# Stepwise mutation of a minibinder against a DUF2187 domain-containing protein

The target is a DUF2187 domain-containing protein from Lactobacillales, and the binder is a 92-residue minibinder.

Target sequence: MKREEIQLGDTVRAKVKEDMAHVFTGTVQKKYENSALLAITDYDPSDKQNAAELNFKIVINFKAVTKNLGGGHPDPEPEPEPDHQTNRTVKK

Starting binder, the first reference: SNFGYYELSEEDEKILDKIVKRLERKVGYKVDWSSIESILEFLEKVEKYLEKSGRGKLVRRVINVARANNMSLEDLRDLARFAIFIIFGGNQ

Backbone model:
Amino acid sequence: MKREEIQLGDTVRAKVKEDMAHVFTGTVQKKYENSALLAITDYDPSDKQNAAELNFKIVINFKAVTKNLGGGHPDPEPEPEPDHQTNRTVKK
Amino acid sequence: SNFGYYELSEEDEKILDKIVKRLERKVGYKVDWSSIESILEFLEKVEKYLEKSGRGKLVRRVINVARANNMSLEDLRDLARFAIFIIFGGNQ
């Protein structure tokens, strides 16, 4: 999937055979130019040890995303600062 | 609940700096955060240190994606530091 098709906070389905035997679901916590850091939220029970060894986080190339389930959102929670918790510009 | 992405707080950055210093001592390597090659070498040593406890998969994943995607220095630094914090900052 392409970077522009994925928003921070989106729930995505991904396949990374190297680390997870089955497709899994994660939320996008960080986006980079060609990859994303996912928080693993749903996985086949047989992958429990694999996910635990990853600390339930996995970095993936956007090409590993098989479906975007959406649900990403700007921070709707109260934000005392700019709502740029997107690891950018919020210095000072 | 998570809102998609996070930057480390100032307090968490201080914790991360201490974690990095401890890891540098454990693996015998002082990382240069301005050098892609130095960051990758540090991550290789950290992954090896973690391998005995089965906790190295996230770090191995970061290394592999960084190389496969030709990650920029800025992206790799952010991802590597966040990955280290995930592994060591969530443990007591």
């Amino acid at each position: 999937m392409k970077r522009e098709e994925i928003q921070l906070g989106d729930t995505v389905r991904a396949k990374v055979k190297e680390d997870m035997a089955h497709v899994f679901t994660g939320t996008v916590q960080k986006k980079y130019e060609n990859s994303a850091l996912l928080a693993i939220t749903d996985y086949d029970p047989s992958d429990k040890q694999n996910a635990a060894e990853l600390n339930f986080k996995i970095v993936i190339n956007f090409k590993a995303v098989t479906k975007n389930l959406g649900g990403g959102h700007p921070d709707p929670e109260p934000e005392p600062e700019p709502d740029h918790q997107t690891n950018r510009t919020v210095k000072k | 609940s998570n809102f998609g992405y996070y930057e480390l707080s100032e307090e968490d950055e201080k914790i991360l700096d201490k974690i990095v210093k401890r890891l540098e001592r454990k693996v015998g390597y002082k990382v240069d955060w301005s050098s892609i090659e130095s960051i990758l070498e540090f991550l290789e040593k950290v992954e090896k240190y973690l391998e005995k406890s089965g906790r190295g998969k996230l770090v191995r994943r970061v290394i592999n994606v960084a190389r496969a995607n030709n990650m920029s220095l800025e992206d790799l630094r952010d991802l590597a530091r966040f990955a280290i914090f995930i592994i060591f900052g969530g443990n007591q």

All structures and binding outcomes here are computed predictions, not laboratory measurements.

Step 1. The mutations are Tyr6 to Leu in the N-terminal loop, and Val65 to Lys and Asn69 to Ser on helix 3. This variant is far less likely to bind, by the model, and the reference stays. In the reference, the backbone of Tyr6 hydrogen-bonds to target Lys30, Val65 rests against target Val59, and Asn69 bonds to target Asn61 and the backbone of Asn34. The variant has no reliable pose, so its contacts cannot be read. Placing a charged Lys against greasy Val59 may be part of the problem.

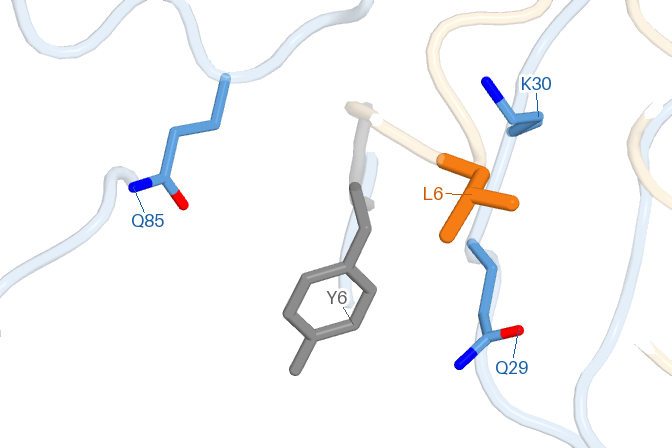
Tyr6 to Leu, with the old side chain gray, the new one orange and target residues Gln29, Lys30 and Gln85 blue, laid onto the reference pose. Throughout, dashed lines are the polar contacts of just the one model drawn; the description keeps to bonds found in a majority of the models.

Step 2. Here Phe3 becomes Asn in the N-terminal loop, while on helix 3 Lys57 becomes Gly and Leu58 becomes Trp. By the model, the result is a far poorer binder than the reference, which is kept. Lys57 had a salt bridge with target Glu53, a hydrogen bond to Asn50 and packing against Glu53 and Leu54; Gly57 has no steady contact. Trp58 trades Leu54 for Ile58 and Val59, the binder shifts, and Arg61 loses its packing on those same two residues. The bulk of Trp probably contributes to the shift.

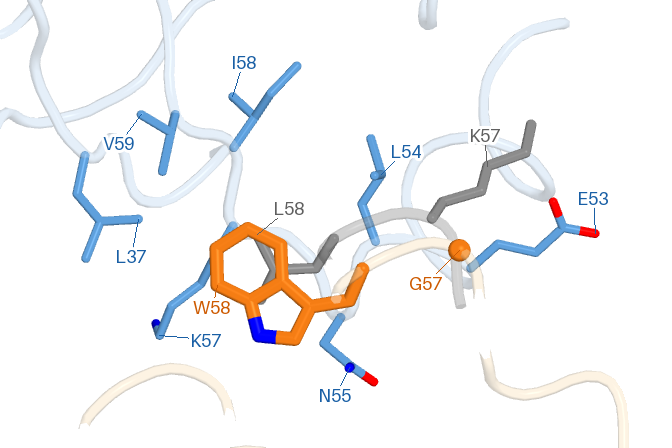
Leu58 to Trp and Lys57 to Gly, shown near target residues Glu53, Leu54, Lys57, Ile58 and Val59.

Step 3. Asp12 to Glu on helix 1 and Gly90 to Glu at the end of helix 4 are tried together. The model finds this variant about as likely to bind as the reference, which does not change. Neither position steadily touches the target before or after, which fits the flat outcome.

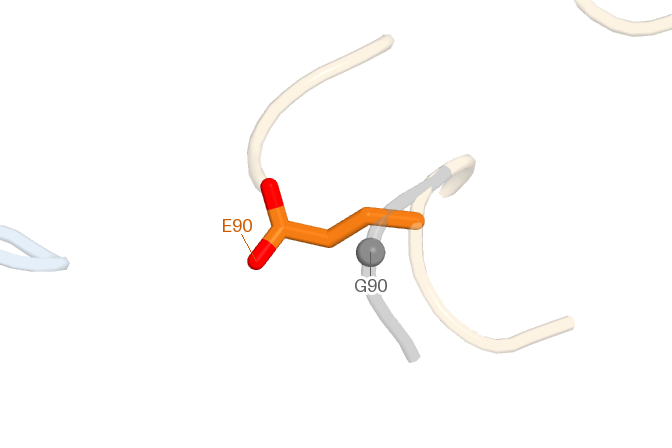
Gly90 to Glu, where no target residue is close enough to be drawn.

Step 4. The mutations are Tyr5 to Asn and Glu7 to Met in the N-terminal loop, and Asp78 to Asn on helix 4. The variant is a far poorer predicted binder, so the reference remains. Asp78 forms a salt bridge with target Lys30 and both bonds to and packs against Tyr32, whereas Tyr5 only grazes Gln29 and Lys30, and Glu7 has no steady contact. No trustworthy pose emerges for the variant. Asn is close to Asp in size but uncharged, so losing the attraction to Lys30 is a likely factor.

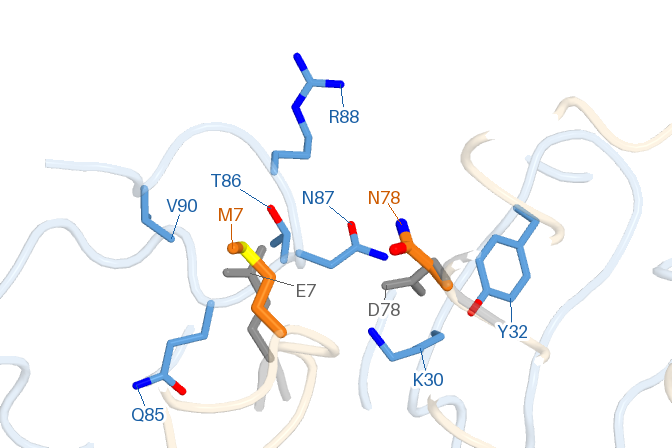
Asp78 to Asn and Glu7 to Met, laid onto the reference pose near target residues Lys30 and Tyr32.

Step 5. Phe3 to His and Glu7 to Gln in the N-terminal loop are joined by Leu79 to Met on helix 4. This one is less likely to bind, by the model, and is set aside. Met79 still packs against target Tyr32 and Val59, just as Leu79 did, and the two loop positions have no steady contact either way. Elsewhere, Arg61 loses Val59 and Met71 loses Tyr32. The contacts do not show which mutation is responsible.

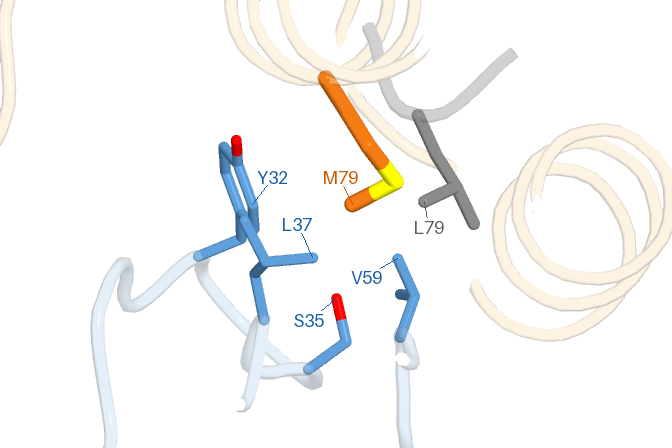
Leu79 to Met, shown with target residues Tyr32, Ser35, Leu37 and Val59.

Step 6. On helix 3, Lys57 becomes Ala and Asn69 becomes Asp; on helix 4, Gly90 becomes Glu. The variant is a better predicted binder and becomes the new reference, carrying all three mutations. Ala57 gives up the salt bridge and the bond to target Asn50 but still packs on Glu53 and Leu54. Asp69 keeps Asn34 and the bond to Asn61, losing only the bond to the backbone of Asn34. Glu90 touches nothing, and Tyr6 now packs against Gln29. These contacts do not clearly explain the gain, nor say which mutation earns it.

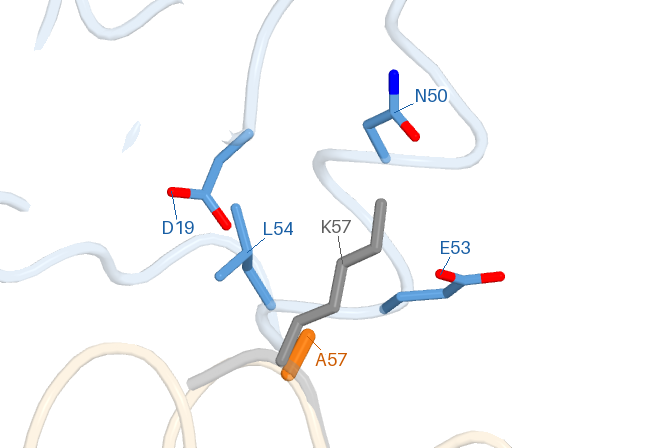
Lys57 to Ala, shown with target residues Asp19, Asn50, Glu53 and Leu54.

Step 7. Two neighbors on helix 4 change: Asp78 to Ala and Leu79 to Met. By the model, the pair is far less likely to bind, and the reference holds. Asp78 was paired with target Lys30 and bonded to Tyr32, and Leu79 rested on Tyr32 and Val59. The variant's pose is too uncertain to read. Ala can neither pair with Lys30 nor hydrogen-bond through its side chain, which may account for much of the drop.

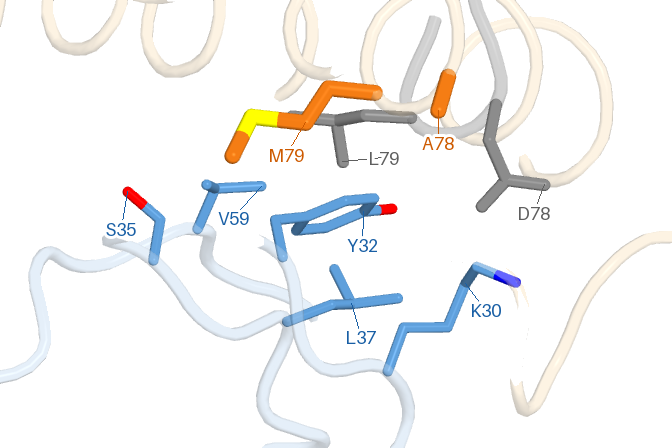
Asp78 to Ala and Leu79 to Met, shown with target residues Lys30, Tyr32, Leu37 and Val59.

Step 8. Ala57 becomes Ser on helix 3 and Ile86 becomes His on helix 4. Predicted binding is about level with the reference, which stays in place. Ser57 keeps the packing on target Glu53 and Leu54 and adds a backbone-to-backbone bond with Glu53. His86 still packs on Lys57 and gains a bond to the backbone of Asn55. Leu79 and Ile87 also pick up contacts, yet the extra contacts bring no predicted gain.

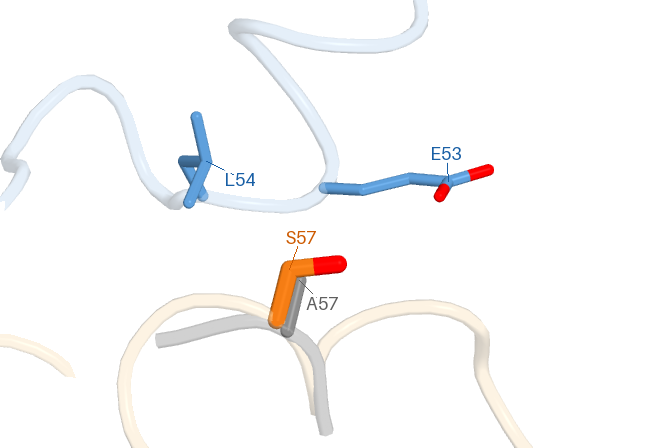
Ala57 to Ser, shown with target residues Glu53 and Leu54.

Step 9. Asn2 to Asp and Tyr6 to Pro in the N-terminal loop accompany Asp75 to Thr, at the start of helix 4. The variant is a poorer predicted binder, and the reference is retained. Asp75 packs on target Tyr32 and bonds to the backbone of Glu33, despite sitting near that residue's like charge. Thr75 keeps only the packing. Pro6 loses the packing on Gln29, Met71 leaves Tyr32, and position 2 has no steady contact. The lost bond at 75 and the smaller, non-aromatic residue at 6 may both matter.

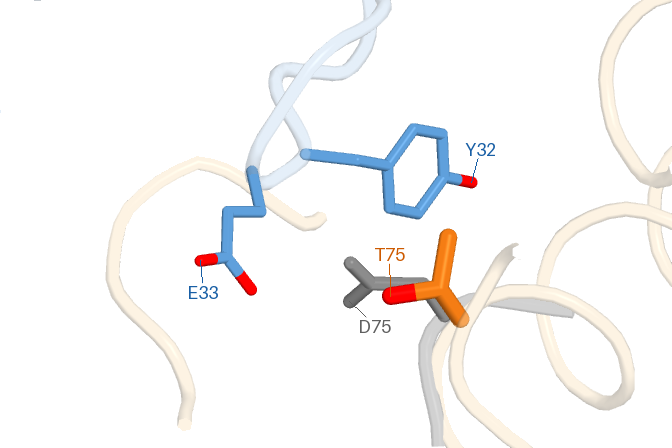
Asp75 to Thr, shown with target residues Tyr32 and Glu33.

Step 10. Two N-terminal loop mutations, Gly4 to Pro and Tyr5 to Asn, come with Ser34 to Asn in a loop away from the target. The model rates the variant about as likely to bind, so the reference is unchanged. Tyr5 had packed on target Leu8 and Gln29 and shared a backbone-to-backbone bond with Gln29; Asn5 has no steady contact, and Pro4 loses Gly4's light touch. Those loop contacts therefore seem to add little to the prediction.

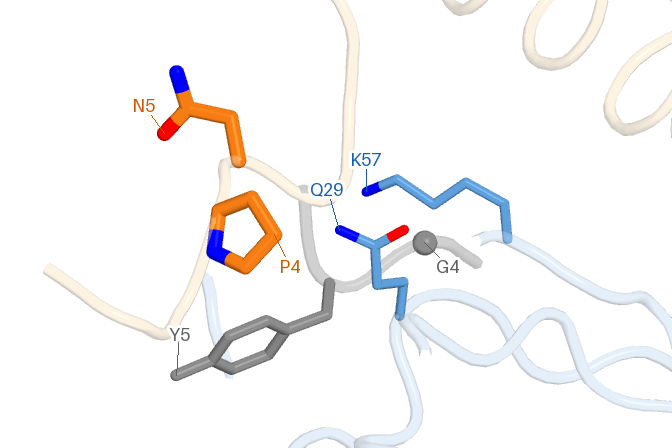
Tyr5 to Asn and Gly4 to Pro, with the old binder laid onto the new pose near target residues Gln29 and Lys57.

Step 11. Val62 to Ile on helix 3 is paired with Asp78 to Phe on helix 4. This variant is far less likely to bind, by the model, and the reference carries on. Val62 only brushes target Val59, while Asp78 holds its salt bridge with Lys30 and its bond to Tyr32. No dependable pose is found. Phe is aromatic but uncharged, so it cannot replace the attraction to Lys30, a probable reason for the fall.

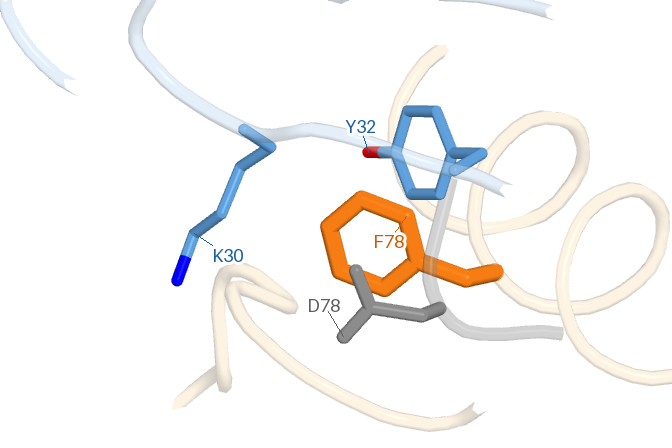
Asp78 to Phe, shown with target residues Lys30 and Tyr32.

Step 12. Helix 3 takes both mutations, Arg61 to Asp and Val65 to Ala. The outcome is a poorer predicted binder, and the reference stands. Arg61 has a salt bridge with target Asp19, packs on Ile58 and Val59, and bonds to the backbone of Val59. Asp61 instead sits near the like charge of Asp19 and keeps only Val59. Ala65 makes just slight contact with Val59. Nearby Arg60 picks up a salt bridge with Asp19, but the charge reversal at 61 probably still costs more.

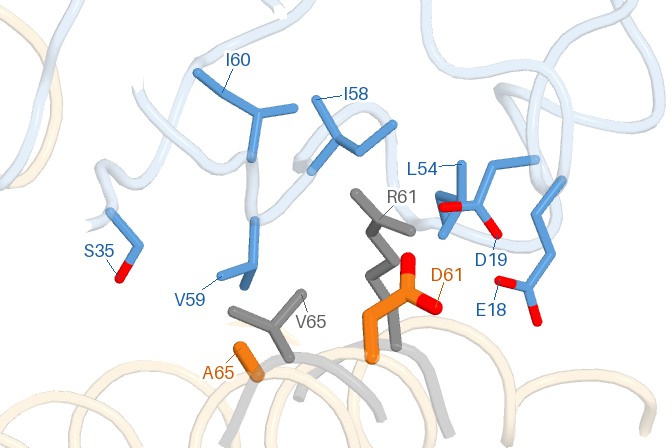
Arg61 to Asp and Val65 to Ala, shown with target residues Asp19, Leu54, Ile58 and Val59.

Step 13. Phe3 to Glu and Tyr5 to Asn in the N-terminal loop are combined with Arg55 to Gln on helix 3. Predicted binding is essentially the same, and the reference is not replaced. Phe3 had grazed target Leu8, Lys31 and Pro76, and Tyr5 had packed on Leu8 and Gln29; both replacements lack steady contacts. Position 55 stays at the fringe, near Glu53. As a group, these contacts appear dispensable to the model.

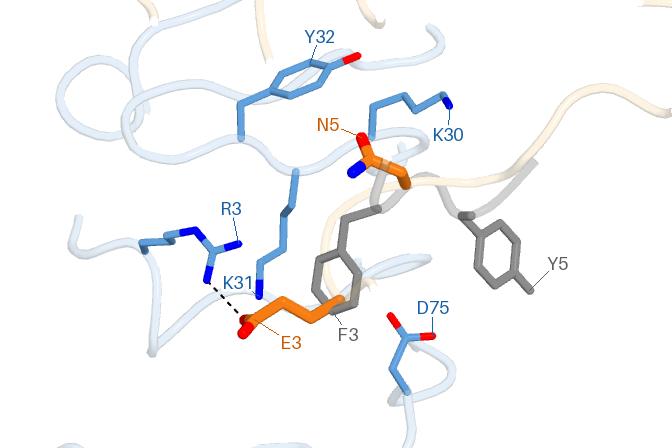
Tyr5 to Asn and Phe3 to Glu, with the old binder laid onto the new pose near target residues Lys30, Lys31 and Tyr32.

Step 14. On helix 3, Val65 becomes Ile and Asp69 becomes Glu. The variant comes out about as likely to bind, by the model, and the reference stays. Ile65 still packs on target Val59 and also reaches Ile60. Glu69 keeps Asn34 and Asn61 and adds a bond to Ser35, though Met71 loses Tyr32. Both replacements preserve the character of the original side chain, which plausibly explains why little changes.

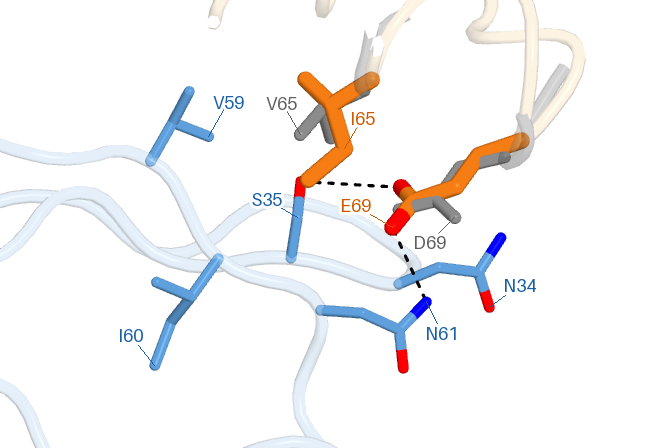
Asp69 to Glu and Val65 to Ile, shown with target residues Asn34, Ser35, Val59, Ile60 and Asn61.

Step 15. The same helix now carries Arg61 to Phe and Val65 to Leu. Together they give a far poorer predicted binder, and the reference is kept. Arg61's salt bridge with target Asp19 and Val65's packing on Val59 are the contacts at stake, but the variant yields no pose firm enough to compare. Phe has no charge to offer Asp19, which may be a large part of the loss; the share due to Leu65 is unknown.

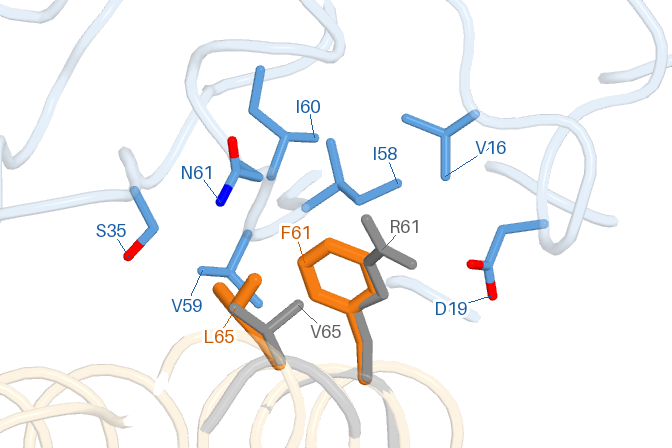
Arg61 to Phe and Val65 to Leu, laid onto the reference pose near target residues Asp19, Ile58, Val59 and Ile60.

Step 16. Asp12 to Glu on helix 1 is joined by Phe82 to Ile on helix 4. The pair is more likely to bind, by the model, and becomes the reference. Ile82 still packs on target Lys30 but leaves Leu37, while Tyr6 gains packing on Lys30 and Met71 loses Tyr32. Glu12 makes no steady contact. The smaller Ile may leave room for Tyr6 beside Lys30, though the contacts do not settle it.

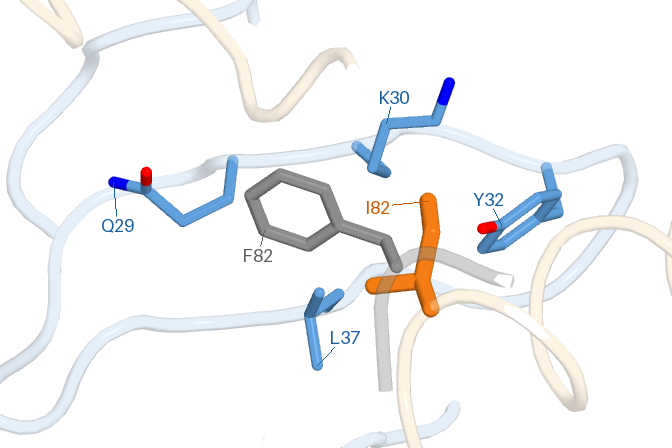
Phe82 to Ile, shown with target residues Gln29, Lys30, Tyr32 and Leu37.

The design from step 16 is the best overall, a better predicted binder than the start. It carries Asp12 to Glu, Lys57 to Ala, Asn69 to Asp, Phe82 to Ile and Gly90 to Glu.

Final binder: SNFGYYELSEEEEKILDKIVKRLERKVGYKVDWSSIESILEFLEKVEKYLEKSGRGALVRRVINVARADNMSLEDLRDLARIAIFIIFGENQ

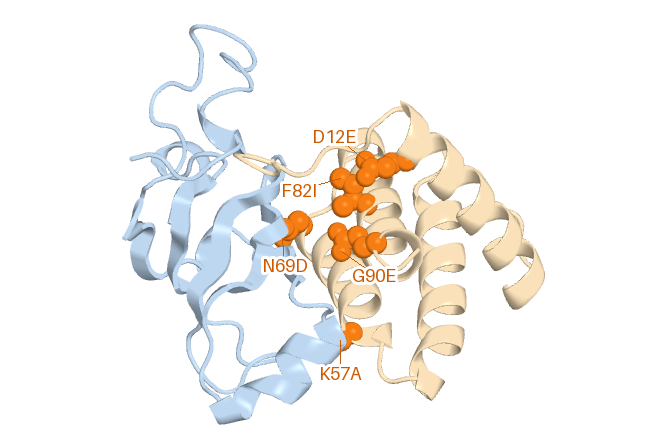
The whole final complex, with the target pale blue, the binder pale orange and the side chains that differ from the start as orange spheres.

What does this target want from a binder? The predictions favor an acidic residue at 78, facing target Lys30 and Tyr32: Asn, Ala and Phe all appear in variants that fall far behind, though never alone. They also favor a positive charge at 61, opposite Asp19, since Asp and Phe there both belong to losing pairs. Position 65 suits Val or Ile against Val59; Lys, Ala and Leu occur only in poorer variants, always with other mutations. Leu at 79 looks safer than Met, and Asp at 75 safer than Thr, with the same caution.

Other positions are more forgiving. Position 57 accepts small Ala or Ser beside Glu53 and Leu54, and 69 accepts Asp or Glu near Asn34 and Asn61. Ile works at 82 against Lys30, and 86 tolerates Ile or His. Tyr is the choice to keep at 6, whereas Tyr5 can become Asn with little predicted effect. Above all, the predictions advise against removing the charges at 78 and 61, placing Lys at 65, or putting bulky Trp at 58. A longer list of contacts does not by itself promise stronger predicted binding.